# Fitting a nanobody to the helical surface of a STAS domain

A surface rich in aromatic and aliphatic side chains poses a problem of shape: a binder must cover it closely enough to exclude water, without crowding it or stranding the polar groups mixed into it. The target here, a STAS domain-containing protein from the Cyanobacteriota/Melainabacteria group, presented such a surface to a nanobody. All structures and outcomes below came from a predictive model, and none was measured by experiment.

Target sequence: MNLCLTNLKKNISLLKPVKSGNRDINCLIAQIKLLISESLDKNIILDLTEINFLDCIKVSAIIGTYHFLDLNNKKIYIIVGNKEVKDSIKTLSFDNIEIIYSRNNIALESIA

Starting nanobody: QVQLVESGGGLVQAGGSLRLSCAASGYTSSIFIMGWFRQAPGKEREGVAAMFLSLGITLYADSVKGRFTISRDKGKNTVYLQMDSLKPEDTATYYCAALARLPDGSSRIHWGQGTQVTVSS

This is the structural model for those sequences.
Amino acid sequence: MNLCLTNLKKNISLLKPVKSGNRDINCLIAQIKLLISESLDKNIILDLTEINFLDCIKVSAIIGTYHFLDLNNKKIYIIVGNKEVKDSIKTLSFDNIEIIYSRNNIALESIA
Amino acid sequence: QVQLVESGGGLVQAGGSLRLSCAASGYTSSIFIMGWFRQAPGKEREGVAAMFLSLGITLYADSVKGRFTISRDKGKNTVYLQMDSLKPEDTATYYCAALARLPDGSSRIHWGQGTQVTVSS
Repeated sequence: MNLCLTNLKKNISLLKPVKSGNRDINCLIAQIKLLISESLDKNIILDLTEINFLDCIKVSAIIGTYHFLDLNNKKIYIIVGNKEVKDSIKTLSFDNIEIIYSRNNIALESIA
Repeated sequence: QVQLVESGGGLVQAGGSLRLSCAASGYTSSIFIMGWFRQAPGKEREGVAAMFLSLGITLYADSVKGRFTISRDKGKNTVYLQMDSLKPEDTATYYCAALARLPDGSSRIHWGQGTQVTVSS
């Protein structure tokens, strides 16, 4: 899975992983952590709408826990395409993490 | 209200081990992350280890990975930090922290009082 930051607007970057059949989820998480840490932008959009249900929950929990440990001032928006995923991880909506349910790209425009 | 009580700090020689515990009390059903932070004199407070309680997911700072282990009692909101192969640079005040959802729907980090860990060379 080739993952990179995409600048949407000044101070806003997008990460949108896509499903790869045999991609290691731990490798994906490490890439996400690295790209977030390297960004100078204070707003990071992590779009998980193409990631399966269980992986979405795991990625969100790990990134949220890492953000808790890091205590940085970045705001992370986690976008999910499944309402049951949002309900399962809504506890992660704290401080500078927001969970957004979206069937399409409307949520990205409201952020930007 | 969530209250956190740390214990297990002390003085230990380099290469030694200590085990910290943090017991949460009060409105504990709302806690979903617990972790450990530390602050050495003249430095910023830094994260050490944390656990997402419902899934048992653990994360560690790079400086302690492989030496420290966070764990919990099953069914309780008590977490432990097993610290092995301690180094003088691990000397700090260690704080337990919990992220809990308040009744109004907001979330807040709750902090313990801190426990001193001193590693002598």

Residues are numbered sequentially along each chain, not by an antibody scheme. The site was mostly helical and included target Ile62, Thr65, Phe68, Leu69, Thr91 and Leu92, with Phe94 in an adjoining loop. The nanobody met it with its three binding loops (CDR1, CDR2 and CDR3) and part of its framework. Each mutant was compared with the parent sequence, meaning the best design up to that point, from which it was made.

## CDR1 and CDR3 around target Thr91 and Phe94

The edits F32D/R101E placed acids at CDR1 Phe32, which lay against target Thr91 and Phe94, and at CDR3 Arg101, which also touched Thr91. Predicted affinity decreased sharply. The model found no reliable placement for this mutant. Desolvating carboxylates beside a largely nonpolar patch may have been costly, but neither edit could be blamed alone.

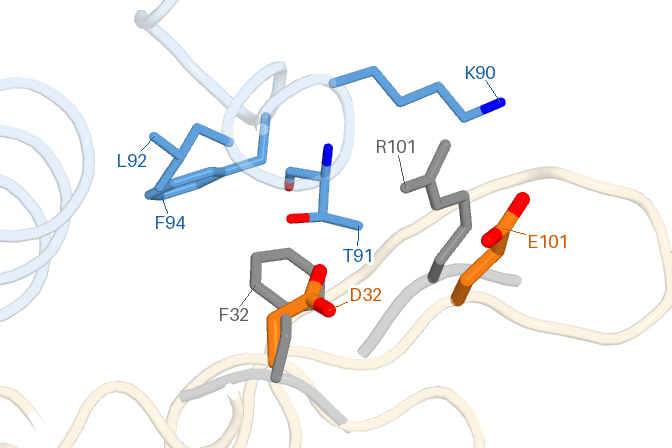
F32D/R101E laid onto the parent's pose near target Lys90, Thr91, Leu92 and Phe94, with old side chains in gray, new ones in orange and target residues in blue. Throughout, dashed lines are the polar contacts of just the one model drawn; the text follows the consensus of the predictions, so the two can differ.

F32Y added a hydroxyl to the same binder ring beside target Thr91 and Phe94. The edit was predicted to be tolerated, without gain, and was not kept. Tyr32 hydrogen-bonded to the backbone of target Thr91 and rested on Thr91 and Leu92 but left Phe94, so the gains and losses may have cancelled.

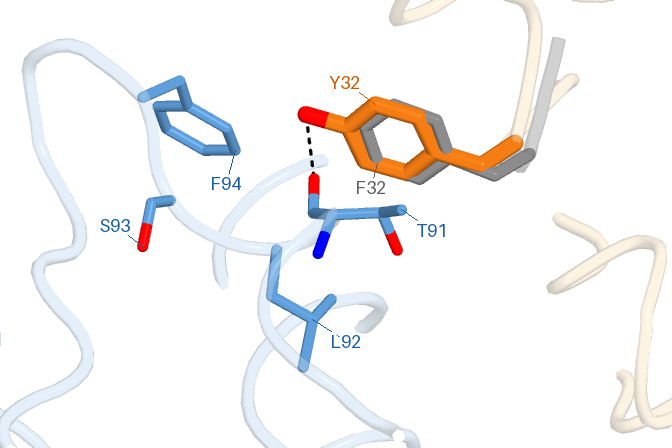
F32Y beside target Thr91, Leu92, Ser93 and Phe94.

In CDR3, L99F replaced a leucine that contacted target Phe68 and Phe94. This mutant ranked far worse, and its binding geometry could not be assigned with confidence. A rigid, larger ring probably did not fit where the branched leucine had.

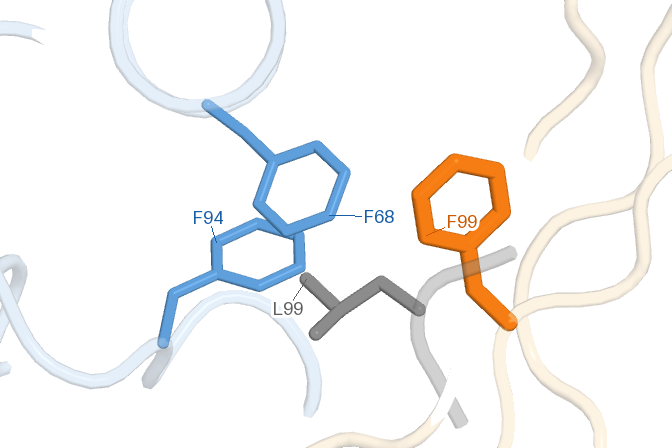
L99F with target Phe68 and Phe94.

F32S exchanged the binder ring that met target Thr91 and Phe94 for a small polar side chain. Predicted affinity increased, and the mutant became the parent sequence. Ser32 touched only target Thr91. The contacts did not explain the gain, although an aromatic ring may have been awkward to accommodate here.

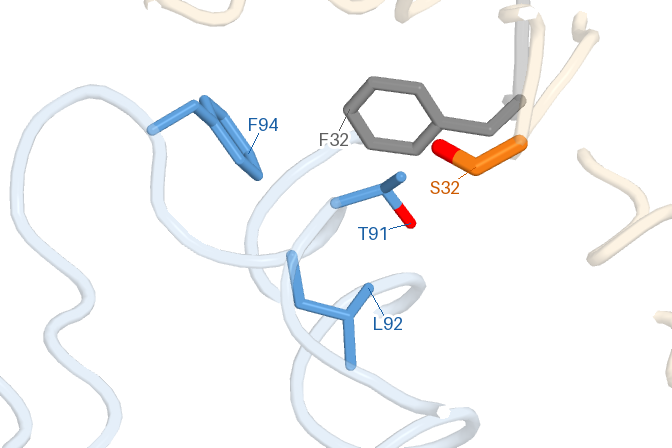
F32S near target Thr91, Leu92 and Phe94.

## The surroundings of target Phe68

L102R/I109R introduced two arginines into CDR3, where Leu102 had no persistent target contact and Ile109 leaned on target Phe68 and Phe94. The pair was predicted to be advantageous, and both edits were carried forward.

Binder Arg102 found no lasting partner. Arg109 lay along target Phe68, hydrogen-bonded to its backbone and formed salt bridges with target Asp70 and Asp95. Elsewhere, binder Ala97 reached Phe68, binder Ser107 moved from target Ser93 and Phe94 to Thr91, and binder Arg101 approached the like-charged target Lys90. Arginine plausibly suited position 109 because its hydrocarbon stem can cover a ring while its charged tip reaches nearby acids, though neither edit was tested alone.

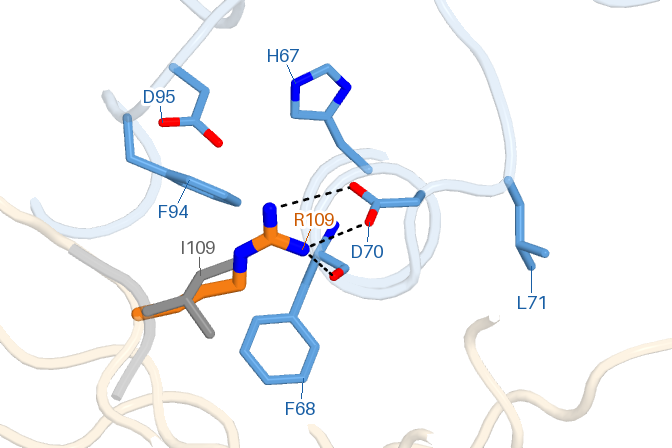
I109R among target His67, Phe68, Asp70, Leu71, Phe94 and Asp95.

I33W enlarged a CDR1 residue that sat against target Thr65 and Phe68. By the model, this mutant was more likely to bind, and it became the parent sequence. Trp33 spread across target Gly64, Thr65, Phe68, Leu92 and Phe94 and hydrogen-bonded to Thr65. Binder Ser32 lost a hydrogen bond to target Thr91, and binder Leu99 lost contact with target Leu92, while Arg101 was no longer close to target Lys90. The broad indole likely filled space left open by the target's glycine, with its ring NH available to the neighboring threonine.

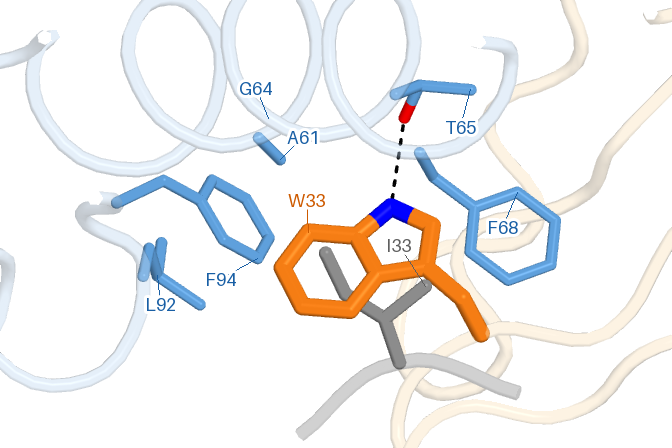
I33W with target Ala61, Gly64, Thr65, Phe68, Leu92 and Phe94.

W33H substituted a smaller nitrogen-containing ring for the tryptophan spanning target Gly64, Thr65, Phe68, Leu92 and Phe94. The edit was expected to hurt greatly. His33 kept the Thr65 hydrogen bond and the Phe68 contact but lost the rest. Binder Ala97 also left Phe68, and Arg109 lost its Asp70 salt bridge. New contacts, from binder Phe37 and Arg45 to target Leu71 and from Arg109 to the backbone of target His67, did not compensate. The hydrogen bond was apparently insufficient without the indole's broad surface.

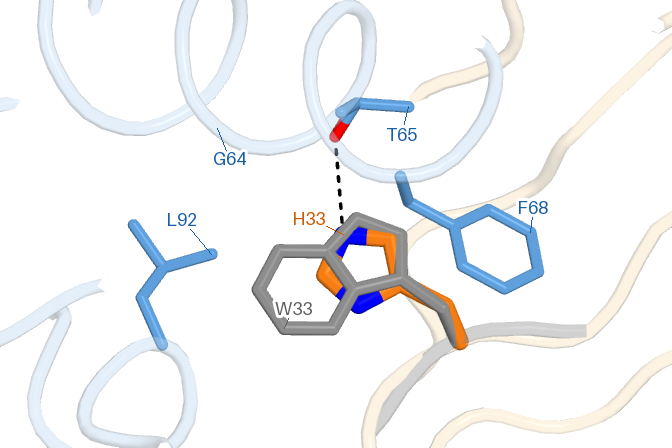
W33H, with the parent laid onto the mutant's pose, near target Gly64, Thr65, Phe68 and Leu92.

## Along the CDR1 and CDR3 loops

S32L put a nonpolar side chain on a binder position that by now had no consistent target contact. The mutant ranked about level with the parent sequence, which was retained. Leu32 only grazed target Thr91, probably burying too little surface to matter.

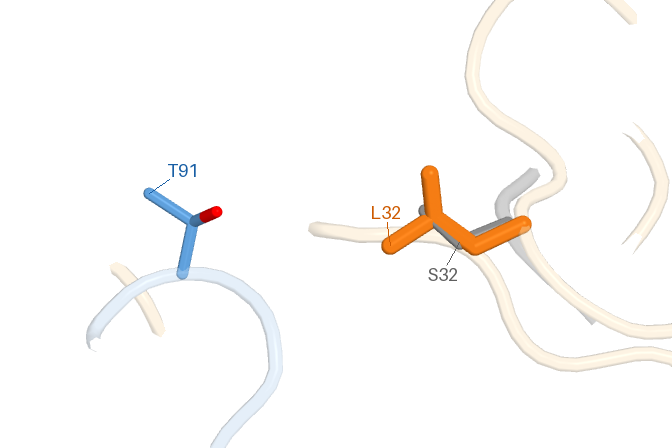
S32L beside target Thr91.

S107G removed a CDR3 side chain that lightly brushed target Phe94. Predicted affinity was essentially unchanged, and serine stayed. Gly107 made no lasting contact, suggesting that the original one had contributed little.

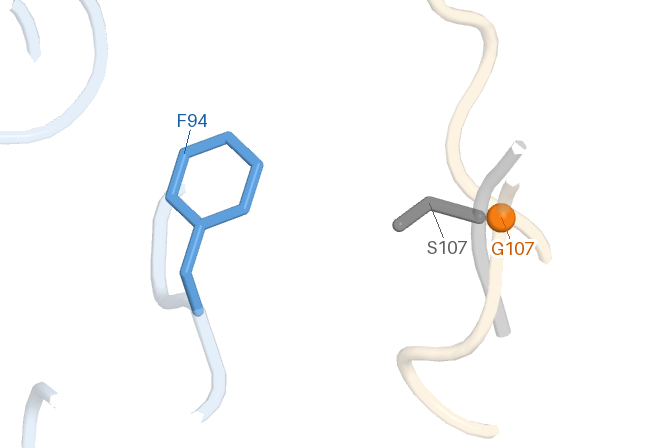
S107G near target Phe94.

With R108K, one basic residue replaced another at a CDR3 position lacking a regular target partner. The exchange was expected neither to help nor to hurt and was not adopted. Lys108 likewise stayed free of the target, so little presumably changed at the interface.

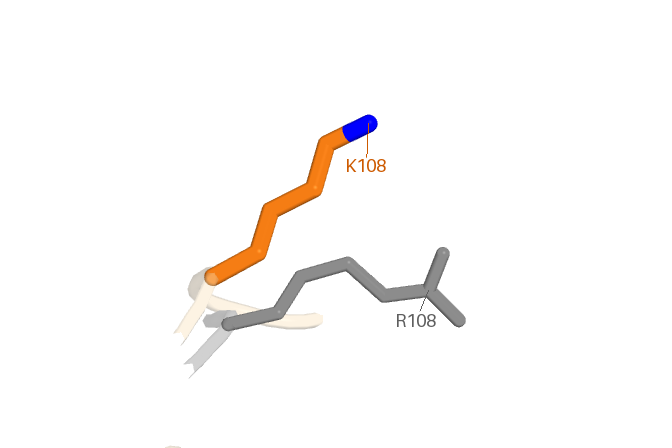
R108K, with no target residue close enough to be drawn.

G35A/S107I enlarged two binder residues, Gly35 in faint contact with target Phe68 and Ser107 in faint contact with target Phe94. The combination was predicted to be severely damaging. No dependable complex emerged, leaving the cause uncertain. An added methyl group may have crowded Phe68, or the branched isoleucine may have disturbed CDR3.

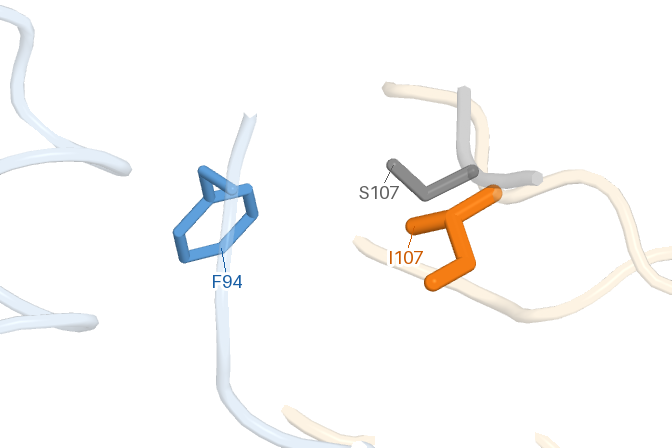
S107I near target Phe94, with the mutant laid onto the parent's pose.

W33F/L99P altered both the binder tryptophan, which reached from target Gly64 and Thr65 across to Phe94, and the leucine against target Phe68 and Phe94. Predicted affinity fell steeply. Phe33 covered the same residues as tryptophan but lacked the Thr65 hydrogen bond, Pro99 reached only Phe68, and binder Ala97 lost its Phe68 contact. The missing bond, the reduced packing and proline's constraint on the backbone could each have contributed.

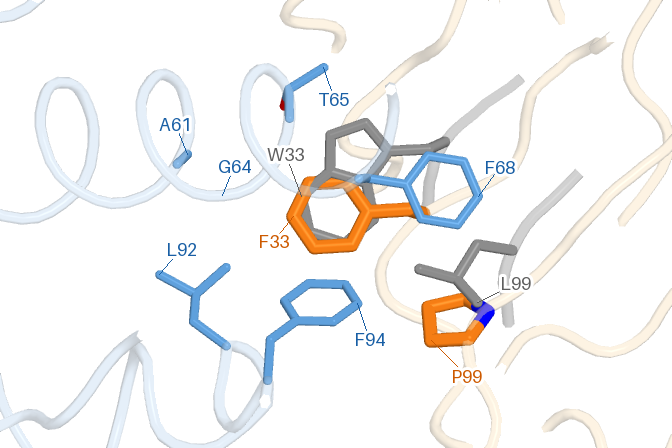
W33F/L99P among target Gly64, Thr65, Phe68, Leu92 and Phe94.

S32L/R108K combined two earlier edits at binder positions without stable target contacts. The model rated the mutant about as likely to bind as the parent sequence, and it was set aside. Leu32 skimmed target Leu92 and Lys108 remained unengaged, giving no sign that the edits cooperated.

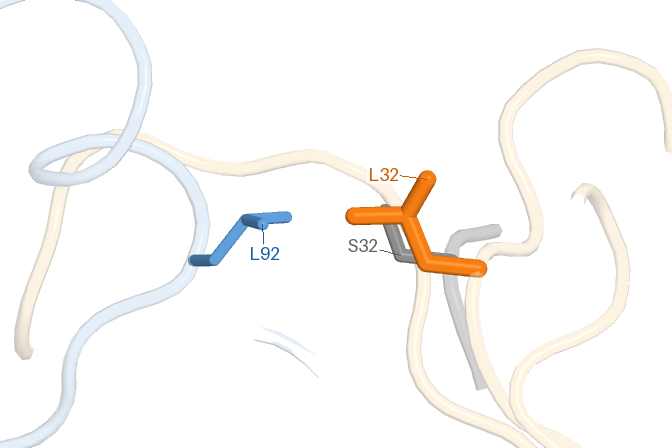
S32L beside target Leu92.

## CDR2 and the neighboring loops

L59I moved the branch point of a CDR2 side chain resting on target Thr65 and Tyr66. It was predicted to be tolerated but offered no advantage, so leucine remained. Ile59 preserved those contacts and added target Leu69. This stretch of helix seemed to accept either aliphatic shape.

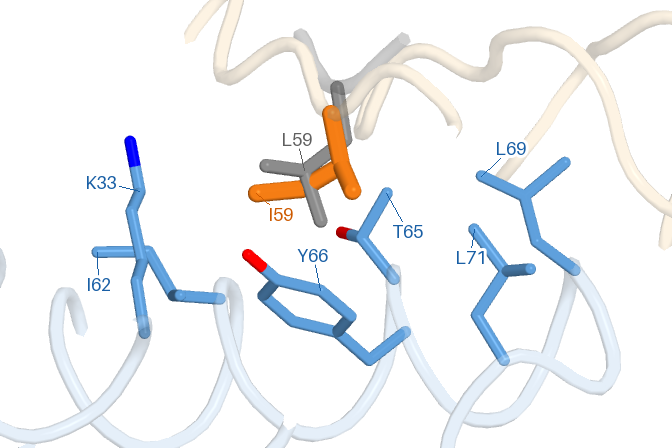
L59I with target Ile62, Thr65, Tyr66 and Leu69 among the surrounding residues.

S32L/A98R changed binder Ser32, which had no firm partner, and Ala98, which was marginally in touch with target Phe68. The ranking hardly moved, and neither edit was kept. Leu32 brushed target Thr91 and Leu92, while Arg98 still only skirted Phe68. The long arginine may have been accommodated by pointing away from the interface.

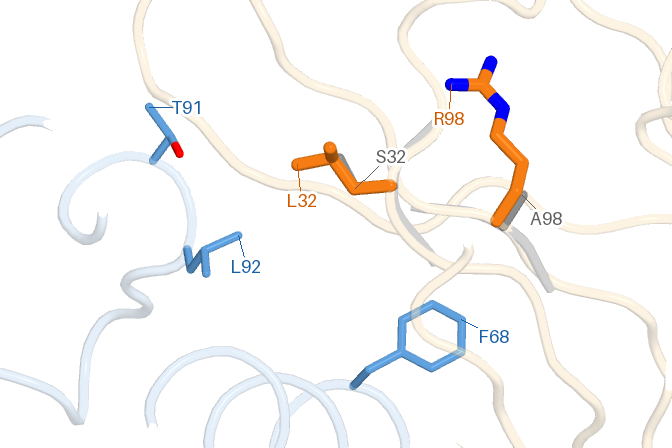
S32L/A98R near target Phe68, Thr91 and Leu92.

G35F/I57F installed aromatic rings at binder Gly35, just within reach of target Phe68, and binder Ile57, which lay against target Ile62. This mutant was much less likely to bind, by the model, and could not be positioned reliably. Crowding at position 35 would fit both this result and that of G35A/S107I, but each mutant carried a second edit that could have been responsible.

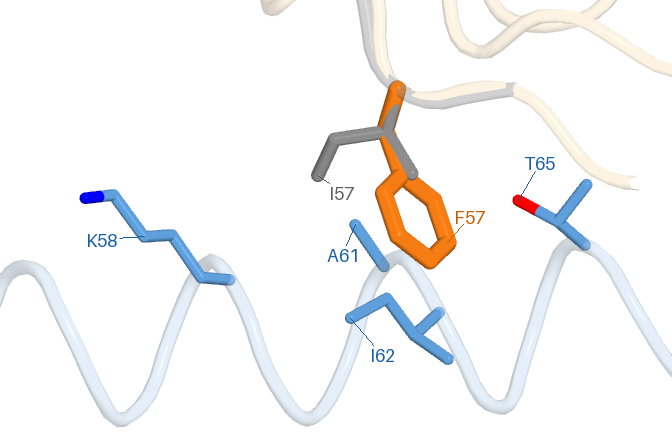
I57F near target Lys58, Ala61, Ile62 and Thr65, with the mutant laid onto the parent's pose.

S29D added a negative charge at a CDR1 position with no sustained target contact. Predicted affinity stayed about the same, and the edit was not carried forward. Asp29 also made no such contact, so its carboxylate probably remained in water.

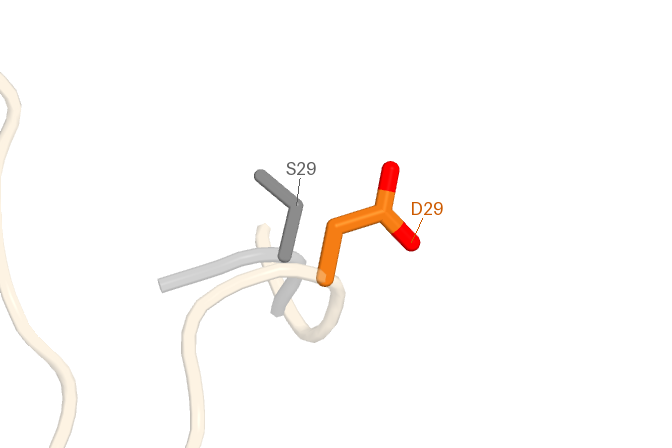
S29D, with no target residue near enough to be shown.

## The interface as a whole

The best design carried F32S/I33W/L102R/I109R. It ranked far better than the starting nanobody, and its interface was predicted with moderate confidence.

Final nanobody: QVQLVESGGGLVQAGGSLRLSCAASGYTSSISWMGWFRQAPGKEREGVAAMFLSLGITLYADSVKGRFTISRDKGKNTVYLQMDSLKPEDTATYYCAALARRPDGSSRRHWGQGTQVTVSS

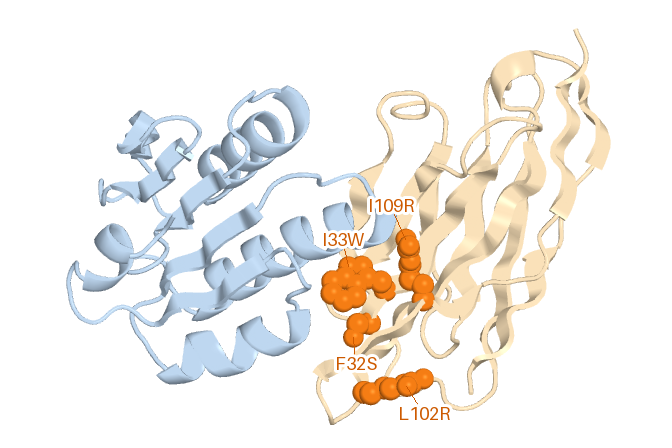
The final complex, with the target in pale blue, the binder in pale orange and the side chains of F32S/I33W/L102R/I109R as orange spheres.

The predictions favored a binder that enclosed target Phe68 with closely fitted nonpolar groups, supplied by binder Trp33, Phe37, Ala50, Ala97 and Leu99. Position 33 did best with tryptophan, which combined broad coverage with a hydrogen bond to target Thr65, and position 99 did best with leucine. In CDR2, hydrophobic Phe52, Leu55, Ile57 and Leu59 extended the cover along the helix, with isoleucine serving equally at 59.

At the polar margin, the favored design used binder Arg109 to reach target Asp70 and the Phe68 backbone, and binder Arg101 to reach the Thr91 backbone. Position 32 was better served by serine or leucine than by an aromatic ring, while the edits at 29, 98 and 108 made little predicted difference.

The predictions argued most directly against histidine at 33 and phenylalanine at 99. On the weaker evidence of paired edits, they also discouraged acids at 32 and 101, phenylalanine at 33 with proline at 99, and enlarging Gly35 together with position 57 or 107.